The target is a Regulatory protein NPR central domain-containing protein from Aegilops tauschii subsp. strangulata, possibly just one domain of it. Its site is largely helical, mixing hydrophobic and charged side chains, and the binder is an antibody Fv.

Target sequence: LAPCHTCELCKQLAGMVEKASIEDVMKVLMASRKQDLHQLWNTCSHLVAKSGLPPEVLAKHLPLDVVAKIDDLRLKSSMSRRS

Starting Fv: VH: EVKLQESGAELVKPGASVKLSCKASGYTFTDYVIDWVKQRPGQGLEWIGNILPADGSTNYNEKFKNKATLTVDTSSSTAYMQLSSLTSDDSAVYYCARSSYYEVSKAFSELDFWGQGTSVTVSS VL: DIVMTQSQKFMSTSVGDRVSITCKASQNIASVVSWYQQKPGKSPKPLIYWARYRHTGVPDRFTGSRSGTDFTLTISNVQSEDLADYFCEQDLSTSRTFGAGTKLELK

Computed backbone of the complex, before any changes:
Amino acid sequence: LAPCHTCELCKQLAGMVEKASIEDVMKVLMASRKQDLHQLWNTCSHLVAKSGLPPEVLAKHLPLDVVAKIDDLRLKSSMSRRS
Amino acid sequence: EVKLQESGAELVKPGASVKLSCKASGYTFTDYVIDWVKQRPGQGLEWIGNILPADGSTNYNEKFKNKATLTVDTSSSTAYMQLSSLTSDDSAVYYCARSSYYEVSKAFSELDFWGQGTSVTVSS
Amino acid sequence: DIVMTQSQKFMSTSVGDRVSITCKASQNIASVVSWYQQKPGKSPKPLIYWARYRHTGVPDRFTGSRSGTDFTLTISNVQSEDLADYFCEQDLSTSRTFGAGTKLELK
Repeated sequence: LAPCHTCELCKQLAGMVEKASIEDVMKVLMASRKQDLHQLWNTCSHLVAKSGLPPEVLAKHLPLDVVAKIDDLRLKSSMSRRS
Repeated sequence: EVKLQESGAELVKPGASVKLSCKASGYTFTDYVIDWVKQRPGQGLEWIGNILPADGSTNYNEKFKNKATLTVDTSSSTAYMQLSSLTSDDSAVYYCARSSYYEVSKAFSELDFWGQGTSVTVSS
Repeated sequence: DIVMTQSQKFMSTSVGDRVSITCKASQNIASVVSWYQQKPGKSPKPLIYWARYRHTGVPDRFTGSRSGTDFTLTISNVQSEDLADYFCEQDLSTSRTFGAGTKLELK
């Protein structure tokens, strides 16, 4: 069975994290990776990228590969605004 | 004010050992990492290793694993590097520098504060 | 080991110019690159971390950028106090490696 990444519960959680503290968003981000919840992962990773938290703060809370992905999202977002 | 004060210049004979010191002040010593870096003209900067004062754990560059020994004395906020079996190739300036270790990411930060350097000259 | 290559050993410039110092990583290291400035007889000073974030107190004329494994330190409006050696460093692996350095000289 495929993981539930578009179900109603996942959509409700995505909506809830948009109102959550950035600390809670980072916890949900890691949970979404463990549970392979792609929609929730995408929502949380973009929220963290927009937060403005610098890499040294992110590195205290997240695995390095996740910090690198957040940084990549920031780079892509900056380039999209220019184009 | 964060400061790393290194010991004075050393003139030593081949085959001897030397112990360099790096006294930290202006921050909580056990919250940060001490890295050691070698600088020779023409060969640039080489990372030797680091030590985490909180538990004494070390990481070494494989090239220096049998050359350098890193220790700390947390009561004096001082890091040490002993260089053994000195040869002319060990003649260099040696820096201590501070970094952070982040347990969750398992990453070390860049080197944000550097000591003034200790010159070691190995001469026959 | 991850090799950091600074292909230009020397760069000549004039006050007010814009210069770019390059550094190439031998493999993908994401943006985990630092830049240091070293003046003669002095210890290195951090300028940039994570490829583009300035350390506290570093003037705005210093900027860092990344394109794949190519990293660039750009100094706009060069000042006489910017004449120094510049080193890149990868911080991805525990065993740090440095570029050989680029000396910025006055024409």

H: and L: mark the antibody's heavy and light chains, each numbered sequentially, and unprefixed residues belong to the target. All structures and outcomes here come from computation, not measurement.

In the starting model, CDR-H3 lies against Glu56 and the stretch from Ala59 to Leu64. L:Trp50 covers Pro55, Leu64, Val67, Ala68 and Asp71, while polar light-chain residues engage Glu56, Asp71, Asp72 and Arg74. Each candidate is built from and compared with the template, the best design so far.

The first candidate combines H:p.Val104Tyr and H:p.Lys106Gln in CDR-H3 and is predicted to destabilize the complex. H:Val104 rests against Lys60, His61 and Leu62, whereas tyrosine here keeps only Lys60 and His61. Neither side chain at H:106 makes steady contact, so the lost packing is a possible cause, though unproven. The template stays.

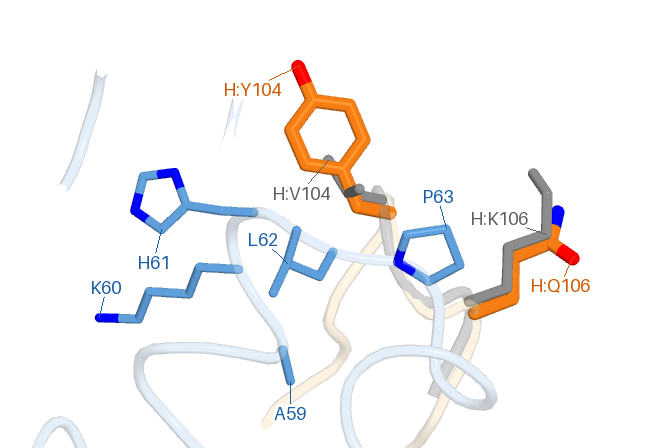
H:p.Val104Tyr and H:p.Lys106Gln near Lys60, His61 and Leu62, with old side chains gray, new ones orange and target residues blue. Here and below, any dashes link polar atoms that lie close in one sampled model; the text counts only contacts that most of the models share.

With L:p.Tyr49Phe in the framework and L:p.Arg52Lys in CDR-L2, the modelled interaction gets much weaker. In the template, L:Tyr49 hydrogen-bonds to Glu56, and L:Arg52 forms a salt bridge with Asp71 while touching Leu75. The candidate cannot be placed reliably, but phenylalanine lacks the hydroxyl and lysine the broad guanidinium group, so even these conservative mutations may disrupt polar pairing.

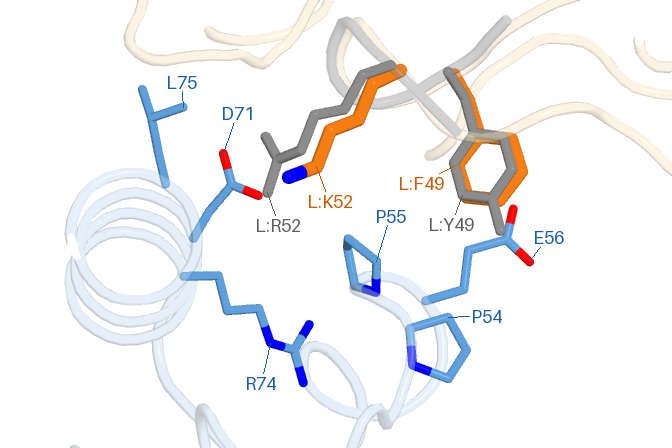
L:p.Tyr49Phe and L:p.Arg52Lys with Glu56, Asp71 and Leu75.

Combining H:p.Pro53Thr and H:p.Ala54Ser in CDR-H2 with L:p.Leu92Tyr in CDR-L3 is predicted to be beneficial. The CDR-H2 positions have no steady target contact before or after, and both residues at L:92 meet Leu64. An aromatic ring may cover that leucine better, but the contacts do not settle the cause. All three mutations enter the template.

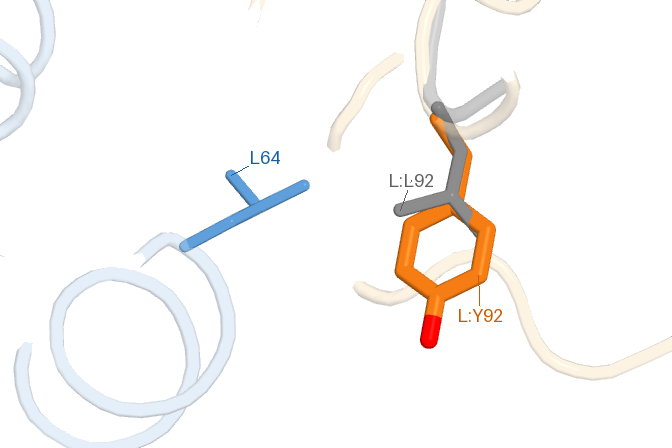
L:p.Leu92Tyr beside Leu64.

The pair H:p.Ser105Ala in CDR-H3 and L:p.Val33Leu in CDR-L1 is predicted to stabilize the complex. Alanine gives up serine's side-chain hydrogen bond to the Ala59 backbone and its contact with Pro63, but keeps the main-chain bond to Ala59 and the packing against Ala59 and Leu64. H:Tyr102 also regains contact with Glu56. L:33 makes no steady contact, so any effect there is probably indirect. Both mutations are carried forward, their contributions unresolved.

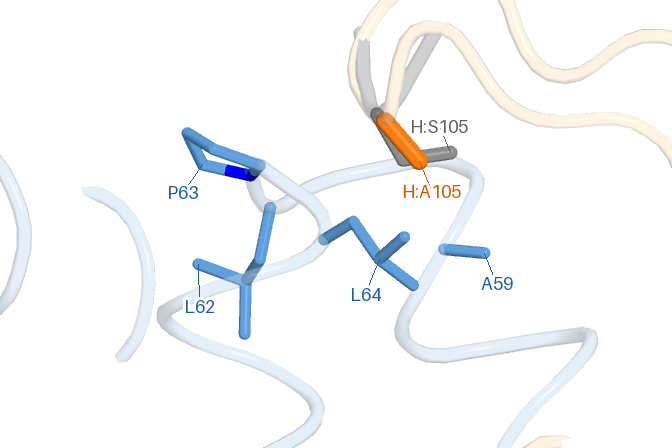
H:p.Ser105Ala among Ala59, Pro63 and Leu64.

In CDR-H3, H:p.Tyr102Lys, H:p.Val104Trp and H:p.Ala107Pro together are computed to be strongly unfavorable. The template residues touch Glu56, Ala59 through Leu62, and Leu64, and no dependable arrangement emerges for their replacements. Lysine near Lys60, a bulky tryptophan or a backbone-constraining proline could each upset the loop's fit.

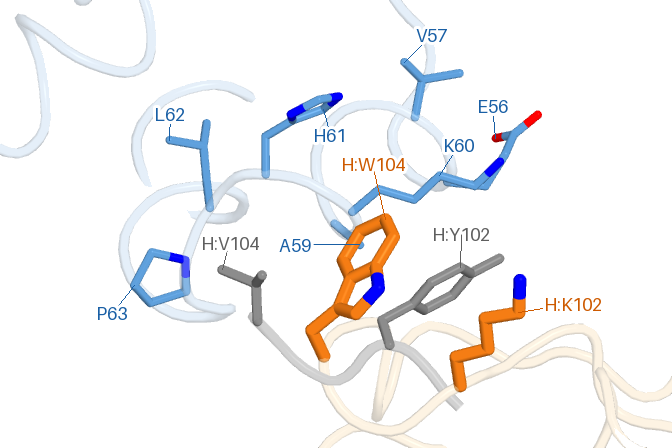
H:p.Val104Trp and H:p.Tyr102Lys overlaid on the template's pose, near Glu56, Lys60 and His61.

The light-chain set L:p.Ser31Phe, L:p.Val32Ile and L:p.Trp50Ile is predicted to be highly deleterious. In CDR-L1, L:Ser31 normally hydrogen-bonds to Asp71 and L:Val32 grazes Leu64. The new geometry is uncertain, but phenylalanine cannot supply that bond, and isoleucine probably cannot span the surface covered by the CDR-L2 tryptophan.

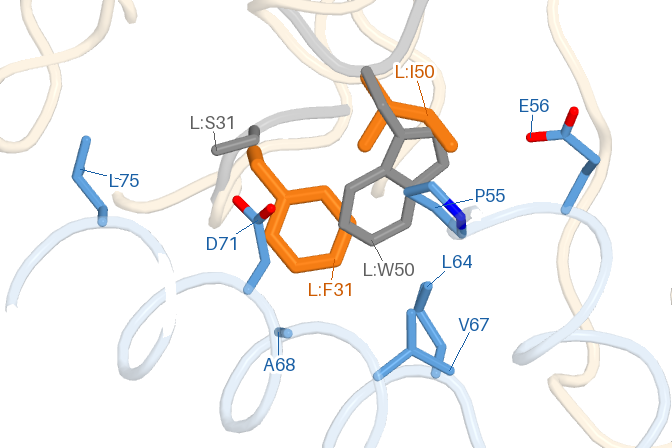
L:p.Trp50Ile and L:p.Ser31Phe with Pro55, Leu64, Ala68 and Asp71.

The reversion H:p.Ala105Ser, joined by L:p.Val32Leu, is computed to be unfavorable. Serine recovers its side-chain bond to Ala59 and its Pro63 contact, but the main-chain bond disappears. L:Leu32 now presses against Leu64 while L:Tyr92 loses it, suggesting competition for the same space. Neither mutation is kept.

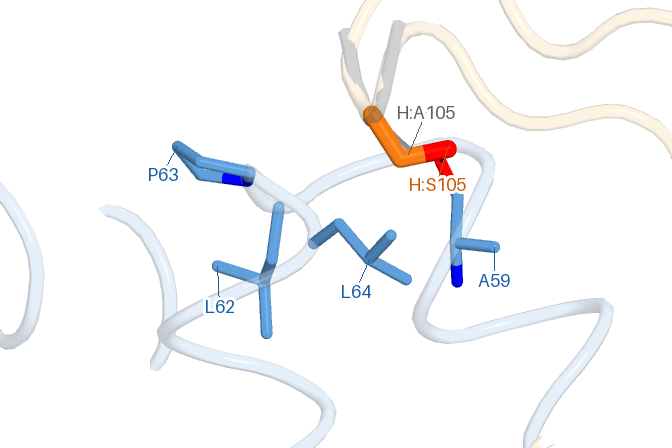
H:p.Ala105Ser beside Ala59, Pro63 and Leu64.

A candidate carrying L:p.Ser31Thr, L:p.Arg52Asn and L:p.Tyr53Lys is predicted to destabilize the complex greatly. It alters two partners of Asp71, along with the CDR-L2 tyrosine that lies on Pro54 and Pro55 and hydrogen-bonds to Arg74. Without a trustworthy model, chemistry offers the only clues: asparagine cannot form a salt bridge, and lysine may repel Arg74.

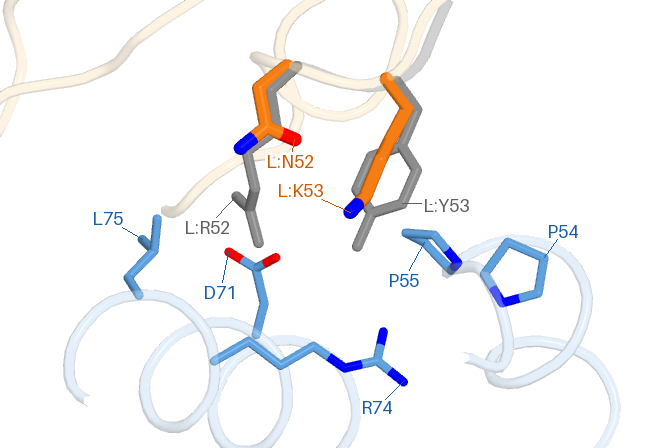
L:p.Tyr53Lys and L:p.Arg52Asn superimposed on the template's pose, with Pro55, Asp71 and Arg74.

After H:p.Ala107Met, L:p.Ser31Leu and L:p.Trp50Leu, the modelled interaction becomes far weaker. L:Leu50 retains only Pro55 from tryptophan's broad footprint. L:Leu31 trades the Asp71 hydrogen bond for packing against Ala68 and Asp71, and H:Met107 merely brushes Ala59 and Leu64. L:Tyr53 switches its bond from Arg74 to Asp71. Added contacts from H:Val104 to Pro63 and L:Val32 to Leu64 apparently cannot compensate.

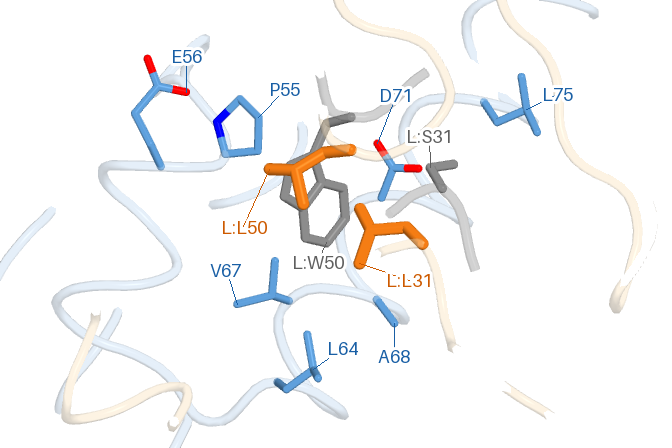
L:p.Trp50Leu and L:p.Ser31Leu facing Pro55, Leu64, Ala68 and Asp71.

Pairing H:p.Ala105Ser with L:p.Ala30Leu in CDR-L1 is computed to be very unfavorable. Serine again bonds to Ala59 through its side chain alone. L:Ala30 only skims Ala68, whereas leucine reaches Leu64. Meanwhile L:Ser31 loses its Asp71 bond, L:Trp50 its Asp71 contact, and framework L:Arg66 its salt bridge with Asp72. The larger residue may shift the light chain off this acidic patch.

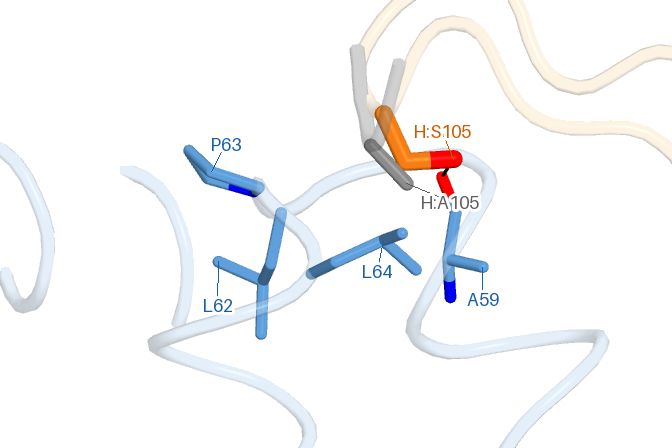
H:p.Ala105Ser with Ala59, Leu62 and Leu64.

Together, H:p.Ala105Ser and H:p.Ala107Ile are predicted to be about neutral. Serine makes main-chain bonds with Ala59 and Leu62 plus its side-chain bond, and isoleucine preserves the Leu64 contact. H:Val104 gains Pro63 and L:Tyr49 gains Pro55, but L:Trp50 loses Ala68 and L:Tyr53 its bond to Arg74. Gains and losses seem to cancel, and the template is unchanged.

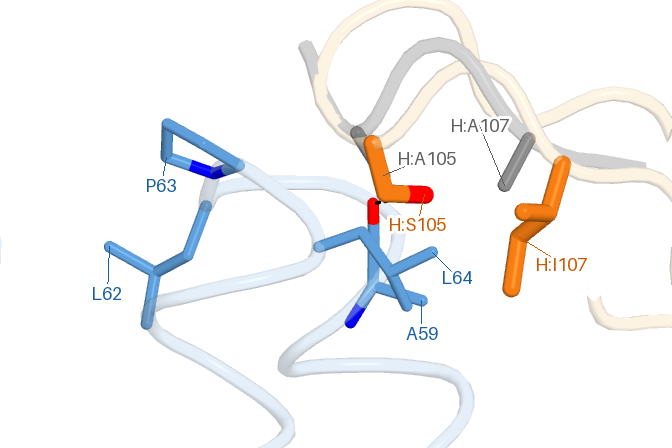
H:p.Ala105Ser and H:p.Ala107Ile near Ala59, Leu62 and Leu64.

Changing CDR-L2 through L:p.Trp50Phe, L:p.Arg52Tyr and L:p.Tyr53Ile is predicted to be severely deleterious. Its contacts cannot be read with confidence. The mutations shrink the central ring, remove the charge facing Asp71 and delete the hydroxyl available to Arg74, any of which could matter.

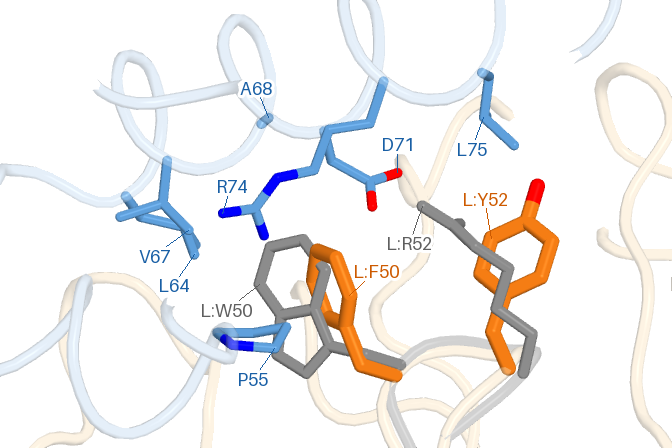
L:p.Trp50Phe and L:p.Arg52Tyr placed on the template's pose, with Pro55, Asp71 and Leu75.

With H:p.Tyr102Leu, L:p.Arg52Ser and L:p.Tyr53Ala, the modelled interaction weakens sharply. No clear binding mode emerges. Leucine replaces the ring lying across Glu56, Ala59 and Lys60, while serine and alanine are probably too short to reproduce the links to Asp71 and Arg74.

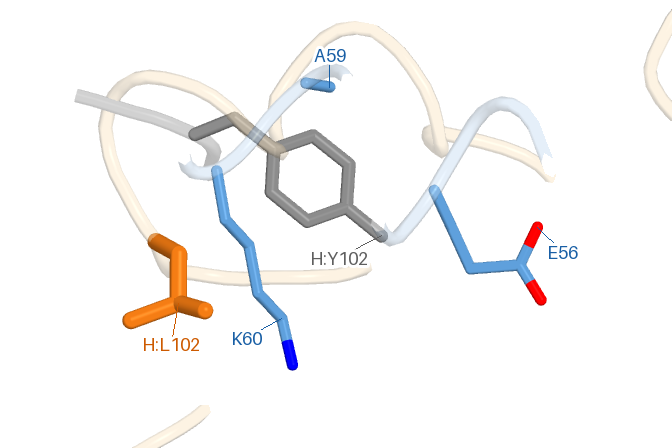
H:p.Tyr102Leu overlaid on the template's pose beside Glu56, Ala59 and Lys60.

The combination of H:p.Tyr102Gly, L:p.Tyr53Asn and L:p.Tyr92Met is predicted to destabilize the complex substantially. It removes rings from around Lys60, Pro55 and Leu64, respectively. The resulting placement is unreliable, but lost aromatic packing and a more flexible CDR-H3 are plausible explanations.

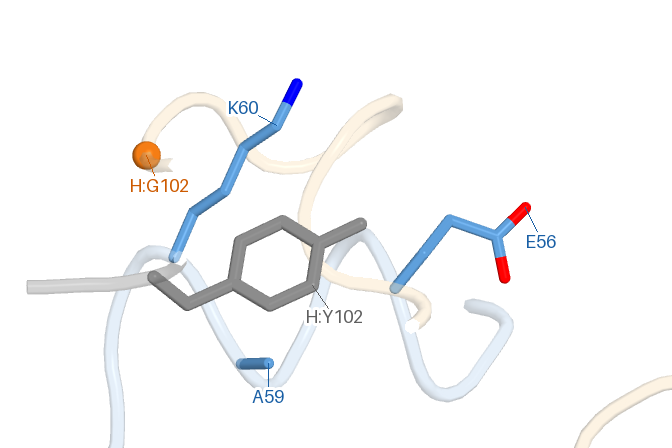
H:p.Tyr102Gly superimposed on the template's pose near Glu56, Ala59 and Lys60.

Introducing H:p.Tyr102Thr with H:p.Val104Tyr is computed to be strongly unfavorable. Threonine holds Ala59 but loses Glu56 and Lys60. H:Tyr104 this time keeps all of valine's partners and adds Pro63, so tyrosine there need not forfeit Leu62. The smaller footprint at H:102 is a likely contributor, although H:Tyr104 may carry its own cost.

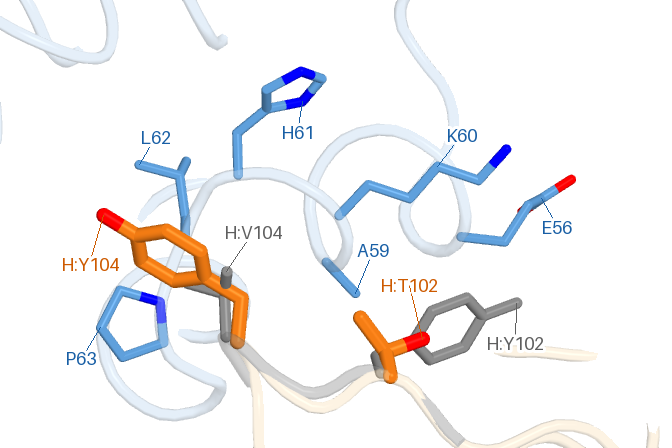
H:p.Val104Tyr and H:p.Tyr102Thr with Glu56, Lys60, His61 and Pro63.

The best design overall carries H:p.Pro53Thr, H:p.Ala54Ser, H:p.Ser105Ala, L:p.Val33Leu and L:p.Leu92Tyr. Its modelled interaction is much stronger than that of the starting Fv, with moderate confidence in the interface.

Final Fv: VH: EVKLQESGAELVKPGASVKLSCKASGYTFTDYVIDWVKQRPGQGLEWIGNILTSDGSTNYNEKFKNKATLTVDTSSSTAYMQLSSLTSDDSAVYYCARSSYYEVAKAFSELDFWGQGTSVTVSS VL: DIVMTQSQKFMSTSVGDRVSITCKASQNIASVLSWYQQKPGKSPKPLIYWARYRHTGVPDRFTGSRSGTDFTLTISNVQSEDLADYFCEQDYSTSRTFGAGTKLELK

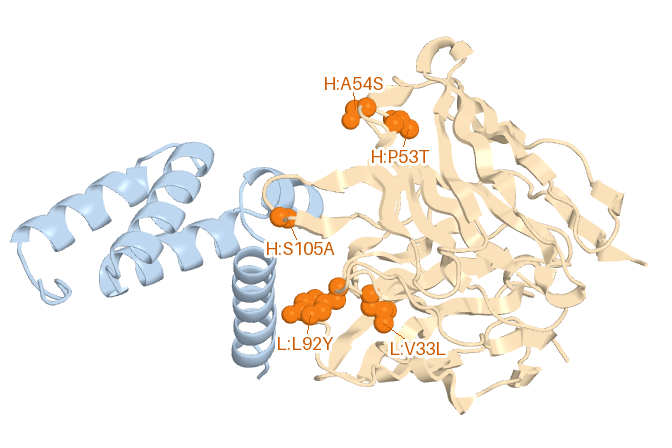
The whole final complex, with the target pale blue, the binder pale orange and side chains that differ from the start as orange spheres.

Against this target, the predictions favor broad aromatic packing bordered by matched polar groups. L:Trp50 spans the hydrophobic center, L:Tyr92 meets Leu64, and H:Tyr102 covers Glu56, Ala59 and Lys60. Arginines at L:52 and L:66 pair with Asp71 and Asp72, while hydroxyl-bearing L:Ser31, L:Tyr49 and L:Tyr53 bond to Asp71, Glu56 and Arg74, respectively. Compact residues suit H:104 and H:105, where CDR-H3 approaches the target backbone, and H:107 takes alanine or, alongside H:Ser105, isoleucine.

The predictions disfavor candidates that shrink those aromatics, strip the acidic residues of their partners, or crowd Leu64 with larger side chains at L:30 or L:32. Because every candidate carries several mutations, these preferences are firmer for the combinations than for any single position.